Scientist: Which surface of the target does this binder cover?

Colleague: Mostly strands, with neighbouring loops and helices, on a bacterial N-acetyltransferase domain-containing protein. Charged side chains lie among hydrophobic patches there. Every structure and outcome here is computed rather than measured.

Scientist: The target is: MTSGCADVPQLADLESDASDRGLLLRIRLNRPLGLWALRLVVASRQSDGPPRLLGELKGWAYPAISGLQLDTMRVLPSAPSGVGDLIWAATMAWALESTPCRRARLLAIRDDDRQHRRLVRYFRQRGFTPVREVAAAPVDLPLRLVWGGAGVLMCADCCSVLTLSEQRWRQSAA

The starting 66-residue minibinder is: MDLIDSLSDEENKELLEAYKRWEEAYRRGDDPNYINLGKKPGHPSKFDKLEKISGDNDKFYKYRKQ

Folding the sequences together gives this model.
């Protein structure tokens, strides 16, 4: 099945490109209750010893257009340039290939106002836009329970994120 | 069509060891410059609940081209 995005790489192409740079792109995938629970990791090969993890993304999905829900992303500050972009591209490629999801959602957590503004700016640069504030009001309670906290709910088109992230990933090798 | 390829037992074991060190460093707070997509450690989310239901899956996979 083609992804429905023109001129974007498949997940396997991203894995092959990562391997050429000495990186391992790997997933763990479970199907609880018929949903998708994804862990995606990027590690570097070591000459003698176990690989060193550089970053990860955790997310889950349900079968709907806006069903991709991103939970956690971590990237070491010392990771090579482009690891974050690879994670974004690979996650979106996975969703487009393996699920009916076409839009992604995340919560830009509000723990500290300065850090929150940095997170929102970071996600905007990746193609996400704010759609709703999740705060302390009673109307926000269902969303706080789903997401585990307060912040700004953001969404993005999976194909747009993949396109942008793949370009940045390729330019990090130049 | 199955585009997911299982890793060898040895490869998988090496990644699991690397992942354990990764999780330990995170738990200790040794990795302060991470991007957190909506929760602090110890605050359960929908993903955390789904992971508990999934059971024990210690296998990593890679995609391969057809």
């Amino acid at each position: 099945m083609t992804s429905g995005c023109a001129d974007v790489p498949q997940l396997a192409d991203l894995e092959s490109d990562a391997s050429d740079r000495g990186l391992l792109l790997r997933i763990r995938l479970n199907r609880p209750l018929g949903l998708w629970a994804l862990r995606l990791v990027v590690a570097s090969r070591q000459s003698d010893g176990p690989p060193r993890l550089l970053g990860e993304l955790k997310g889950w999905a349900y079968p709907a257009i806006s069903g991709l829900q991103l939970d956690t992303m971590r990237v070491l500050p010392s990771a090579p340039s482009g690891v974050g972009d690879l994670i974004w591209a690979a996650t979106m490629a996975w969703a487009l290939e393996s699920t009916p999801c076409r839009r992604a959602r995340l919560l830009a957590i509000r723990d500290d106002d300065r850090q929150h503004r940095r997170l929102v700016r970071y996600f905007r640069q990746r193609g996400f836009t704010p759609v709703r504030e999740v705060a302390a009001a009673p109307v926000d309670l269902p969303l706080r329970l789903v997401w585990g906290g307060a912040g700004v709910l953001m969404c993005a088109d999976c194909c747009s994120v993949l396109t942008l992230s793949e370009q940045r990933w390729r330019q990090s090798a130049a | 069509m199955d585009l997911i390829d299982s890793l060898s037992d040895e490869e998988n074991k090496e990644l699991l060891e690397a992942y354990k060190r990764w999780e330990e460093a995170y738990r200790r707070g040794d990795d302060p410059n991470y991007i957190n997509l909506g929760k602090k450690p110890g605050h359960p989310s929908k993903f955390d609940k789904l992971e508990k239901i999934s059971g024990d899956n210690d296998k990593f996979y890679k995609y391969r081209k057809q």

Each variant mutates the incumbent, the best binder so far. Strand residue Tyr34 rests against target Arg74. Would one anticipate weaker predicted binding from Tyr34Lys?

Colleague: No, better binding is predicted, so it is kept. Lys34 only grazes target Arg118, while binder Ser45 gains contact with target Trp147 and binder Glu23 loses its salt bridge to Arg74. These contacts don't clearly explain the gain.

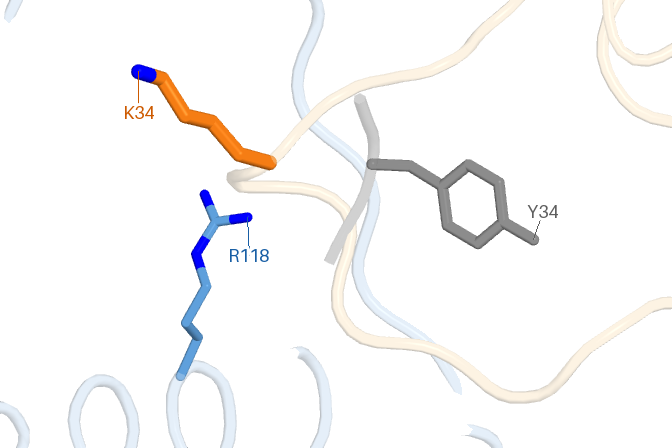
Tyr34Lys is shown with target Arg118, the old side chain gray, the new orange and the target blue. Here and below, any dashes link polar atoms that lie close in one sampled model; the text goes by what most predictions agree on, which may be fewer bonds.

Scientist: Glu51, in the binder's second helix, forms a salt bridge with target Arg39. Is Glu51Thr predicted to lose affinity?

Colleague: Yes, predicted affinity falls sharply, and no reliable binding arrangement emerges. Short, neutral threonine presumably cannot replace that charge pair.

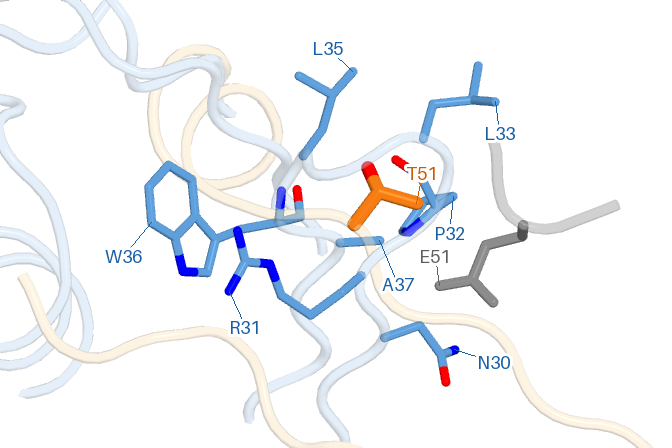
Glu51Thr is overlaid on the earlier pose near target Asn30, Pro32 and Leu35.

Scientist: Glu23, in the first helix, now pairs with target Arg39 and Lys58, close to Glu56. Should I expect Glu23Trp to boost binding?

Colleague: No, expect a steep decline, with the binder's placement uncertain. Losing the salt bridges and adding bulk probably outweighs any relief from repulsion by Glu56.

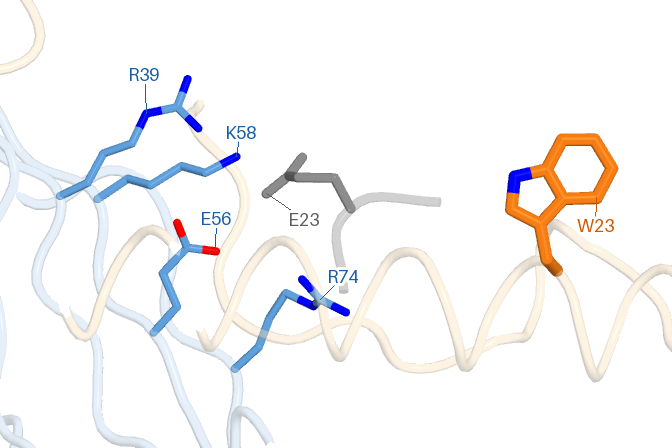
Glu23Trp is overlaid on the earlier pose near target Arg39, Glu56 and Lys58.

Scientist: Lys65, in the binder's tail, pairs with target Asp13. Does Lys65Thr raise, lower or preserve modelled binding?

Colleague: It lowers predicted binding. Thr65 merely brushes target Ala12, and binder Lys46 loses its backbone hydrogen bond to target Val146. The salt bridge may help secure the tail.

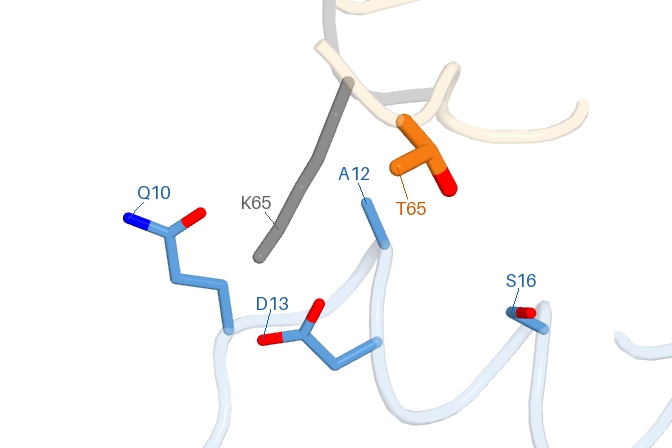
Lys65Thr appears with target Ala12 and Asp13.

Scientist: Trp22, in the first helix, lies across target Leu53 through Glu56, Arg74 and Leu76, hydrogen-bonding to Glu56. Could Trp22Leu give a tighter modelled hold?

Colleague: No, a much looser hold is predicted, with no dependable pose. Leucine is hydrophobic too, but it likely covers too little surface and cannot donate the ring's hydrogen bond.

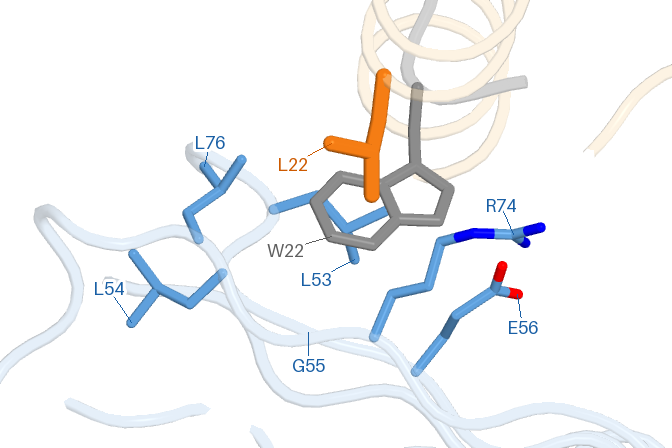
Trp22Leu appears with target Leu53, Glu56, Arg74 and Leu76.

Scientist: Loop residue Asn33 hydrogen-bonds to target Val75's backbone. Strand residue Leu37 meets target Leu119, Tyr122 and Phe123. Phe47, in the second helix, covers target Ala37, Lys58, Gly59, Trp60 and Asp71. Rate Asn33Phe, Leu37Ala and Phe47Pro together.

Colleague: Very harmful, most likely, with no convincing complex predicted. Alanine removes hydrophobic bulk and proline may distort the helix, but their effects cannot be separated here.

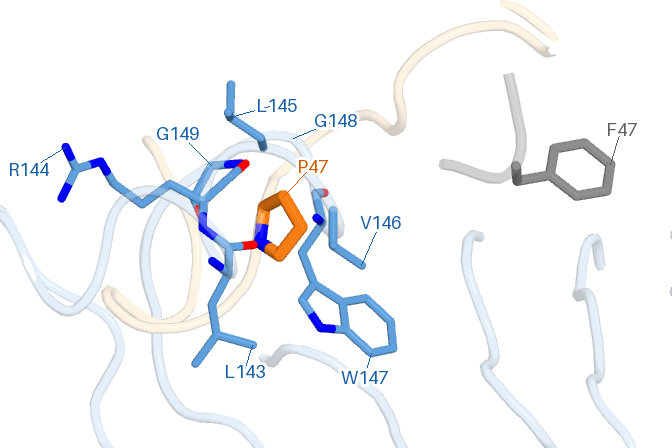
Phe47Pro is overlaid on the earlier pose near target Leu145, Val146 and Trp147.

Scientist: The binder's loop residue Pro32 skims target Pro77. Would Pro32Asp be expected to bind less well than the incumbent?

Colleague: No, better binding is expected, and it joins Tyr34Lys. Asp32 still hardly reaches Pro77, but binder Trp22 gains a backbone hydrogen bond to target Arg74. Replacing rigid proline may let the nearby chain settle differently.

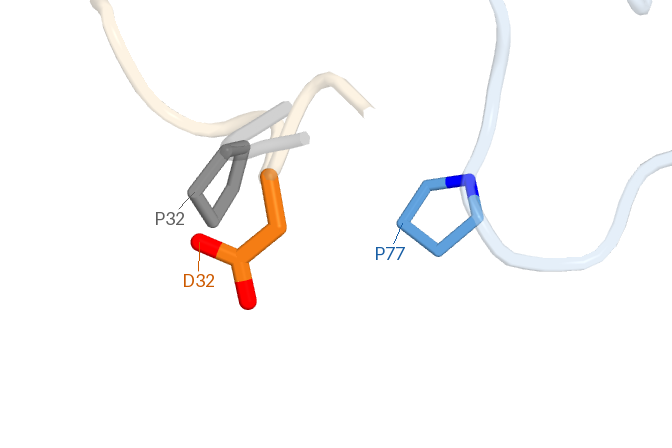
Pro32Asp appears with target Pro77.

Scientist: Neighbouring Asn33 now leans on target Arg74. Does Asn33Phe alone lose computed affinity?

Colleague: Yes, predicted affinity is lost. The ring spans target Arg74, Val75 and Leu76, but Arg74 loses its bonds to binder Asp31 and Trp22's backbone. The extra packing apparently doesn't repay those polar interactions.

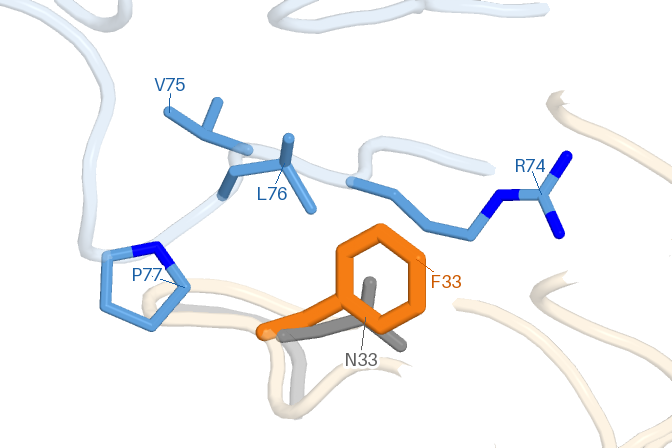
Asn33Phe appears with target Arg74, Val75 and Leu76.

Scientist: Leu15, in the first helix, contacts target Arg26 and Pro51. Loop residue Pro44 grazes target Leu145 and Gly148, and tail residue Tyr63 covers target Leu11, Ala12 and Ile27. Should I expect a boost from combining Leu15Lys, Pro44Asp and Tyr63Arg?

Colleague: No, expect a large decline and no trustworthy pose. Charges at packing positions may be responsible, though no single mutation can be blamed.

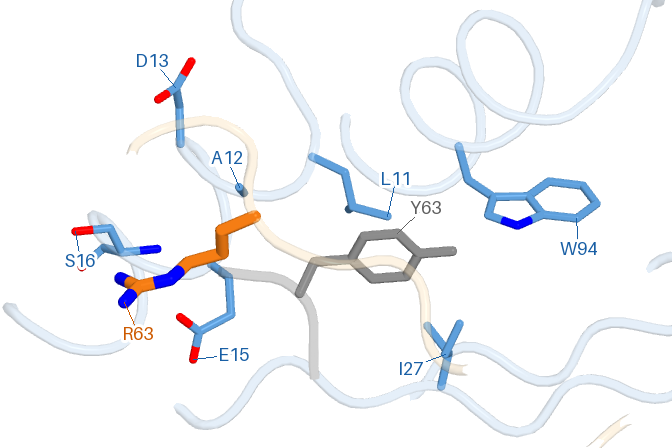
Tyr63Arg is overlaid on the earlier pose near target Leu11, Ala12 and Ile27.

Scientist: Given Pro44's marginal contact, indicate whether Pro44Lys raises, lowers or preserves computed binding.

Colleague: It roughly preserves predicted binding, so the incumbent stays. Lys44 likewise only skims target Leu145 and Gly148, suggesting that this side chain contributes little.

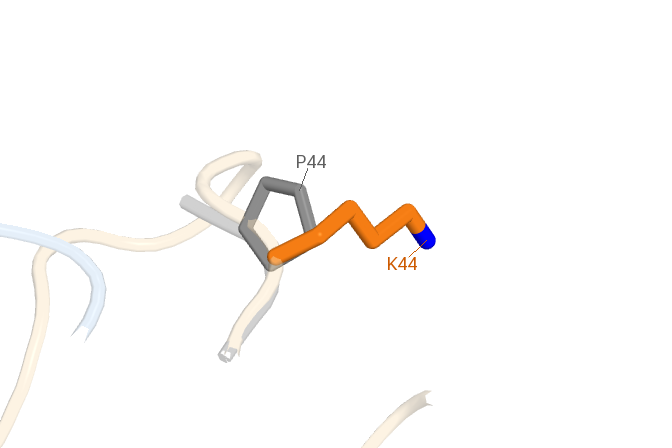
Pro44Lys is shown with no target residue close enough to draw.

Scientist: Glu23 pairs with target Arg39 and Lys58. In the binder's loops, His43 brushes target Gly148, and Asn57 hydrogen-bonds with target Arg28, Leu29 and Asn30. Could Glu23Lys, His43Lys and Asn57Asp together tighten the predicted hold?

Colleague: No, the modelled hold is far looser and the placement unresolved. Lys23 would face positive partners, a plausible cause, although the other mutations may contribute.

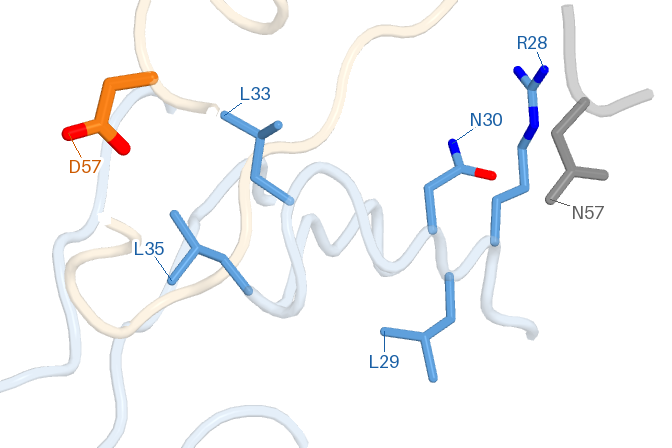
Asn57Asp is overlaid on the earlier pose near target Arg28, Leu29 and Asn30.

Scientist: Phe47 sits against target Ala37, Arg39, Lys58, Gly59, Trp60 and Asp71. Rate Phe47Asp.

Colleague: Very harmful to predicted binding. Asp47 gains a salt bridge to Arg39 and hydrogen bonds, yet leaves Ala37 and brings negative charge beside Asp71. The new bonds probably cannot pay for burying a charge where a ring fits.

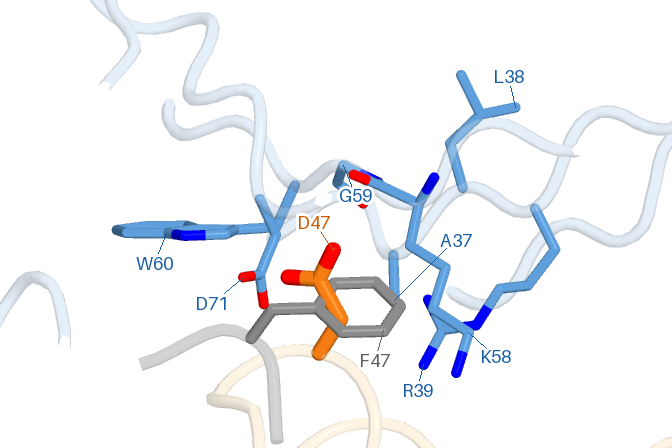
Phe47Asp appears with target Ala37, Arg39, Trp60 and Asp71.

Scientist: Back to Leu15, against target Arg26 and Pro51. Would one anticipate weaker predicted binding from Leu15Arg?

Colleague: Yes, binding is predicted to be much weaker, without a credible pose. A positive charge beside Arg26 is probably repelled, which would also fit the variant containing Leu15Lys.

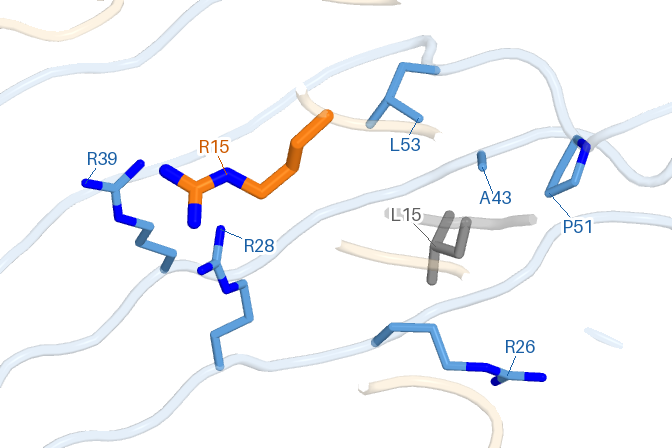
Leu15Arg is overlaid on the earlier pose near target Arg26, Arg28 and Pro51.

Scientist: Lys46, in the second helix, touches target Trp60 and shares a backbone hydrogen bond with target Val146. Is Lys46Arg expected to lose affinity?

Colleague: Yes, computed affinity drops. Arg46 contacts target Leu145 instead of those partners. Since the charge is unchanged, shape seems to matter here.

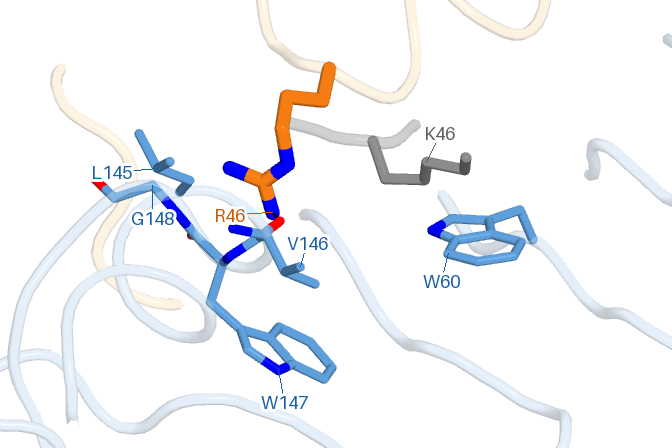
Lys46Arg appears with target Trp60, Leu145 and Val146.

Scientist: The binder's loop residue Lys39 forms a salt bridge with target Asp71. Should I expect Lys39Met to boost binding?

Colleague: No, expect a decline. Met39 makes only glancing contact with target Asp71, Thr72 and Ile109, and binder Lys46 loses its backbone bond. Methionine is similar in size, so the missing charge is the likely cause.

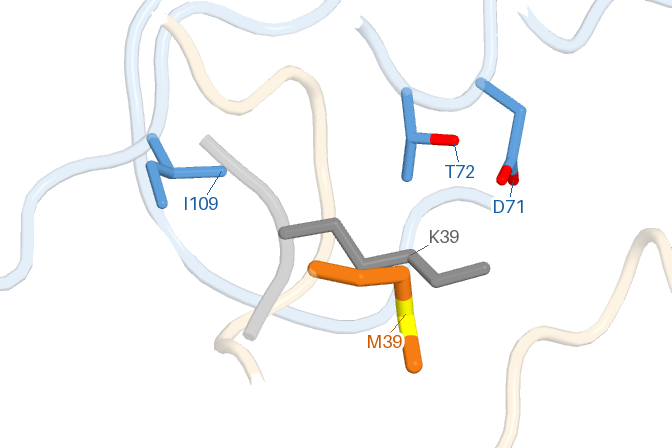
Lys39Met appears with target Asp71, Thr72 and Ile109.

Scientist: Ser54, in the second helix, touches target Asn30. In the tail, Phe60 meets target Arg26, Arg28 and Val41, and Tyr63 meets target Leu11, Ala12 and Ile27. Do Ser54Ala, Phe60Trp and Tyr63Ile together raise, lower or preserve modelled binding?

Colleague: They raise predicted binding and are kept. Each retains those partners, while Ala54 adds target Pro32, Trp60 adds target Ile27 and Arg39, and Ile63 adds target Glu15 and Leu25. Binder Ile35 also gains a backbone bond with target Val75. Broader packing probably helps, but the credit belongs to the set.

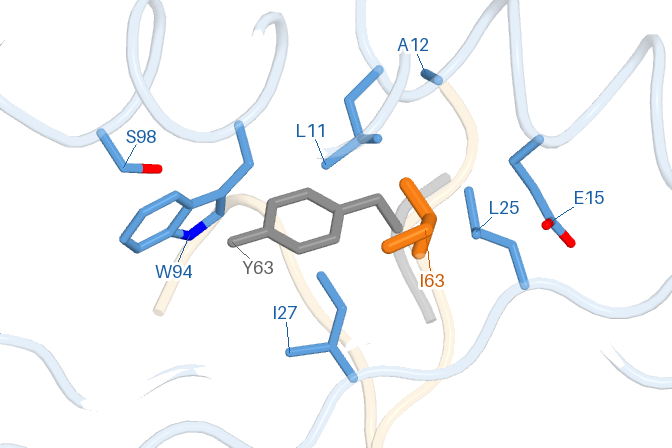
Tyr63Ile appears with target Leu11, Ala12, Glu15, Leu25 and Ile27.

Scientist: Ala18, in the first helix, scarcely reaches target Pro51 and Leu53. Could Ala18Gln give a tighter modelled hold?

Colleague: No, a looser hold is predicted. Gln18 hydrogen-bonds to Pro51's backbone and rests on Leu53, but binder Trp22 loses its backbone bond to target Arg74. The longer side chain may nudge the helix.

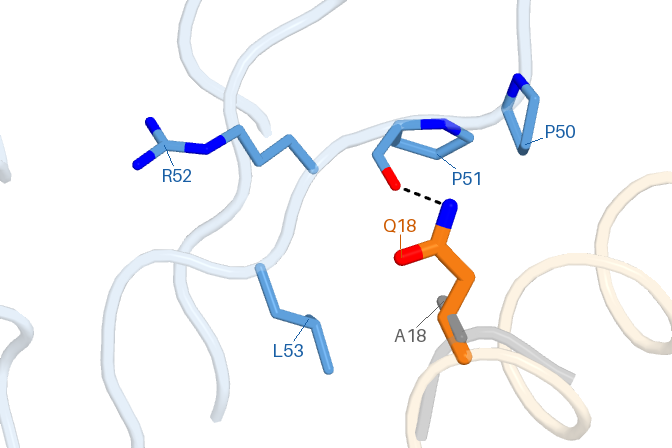
Ala18Gln appears with target Pro51 and Leu53.

Scientist: Which design is best overall?

Colleague: The one carrying Pro32Asp, Tyr34Lys, Ser54Ala, Phe60Trp and Tyr63Ile. It is predicted to bind far better than the start, with a confidently modelled interface: MDLIDSLSDEENKELLEAYKRWEEAYRRGDDDNKINLGKKPGHPSKFDKLEKIAGDNDKWYKIRKQ

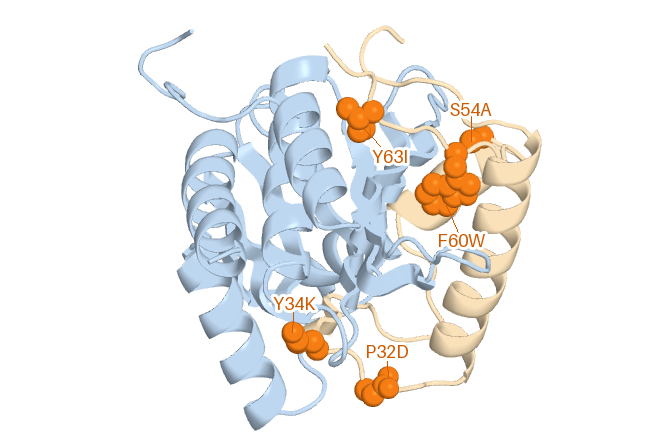
The final complex shows the target pale blue, the binder pale orange and the mutated side chains as orange spheres.

Scientist: What does this target want from a binder?

Colleague: The predictions favor large aromatic side chains at binder positions 22 and 47, lying against the target's strands, and leucine at 15. They favor complementary charges too: binder Glu23 and Glu51 facing target Arg39, and binder Lys39 facing target Asp71. Lysine also beats arginine at binder position 46 and threonine at 65.

Binder Ala54, Trp60 and Ile63 are favored as a group, while Asp32 and Lys34 seem to help indirectly. The binder's short strand, including Ile35 and Leu37, pairs its backbone with target Val75 and Met73.

The predictions argue against shrinking the aromatic anchors, removing those charge pairs, or placing positive charge at 15 or negative charge at 47. They also discourage glutamine at 18 and phenylalanine at 33, where added local contact comes with lost bonds nearby.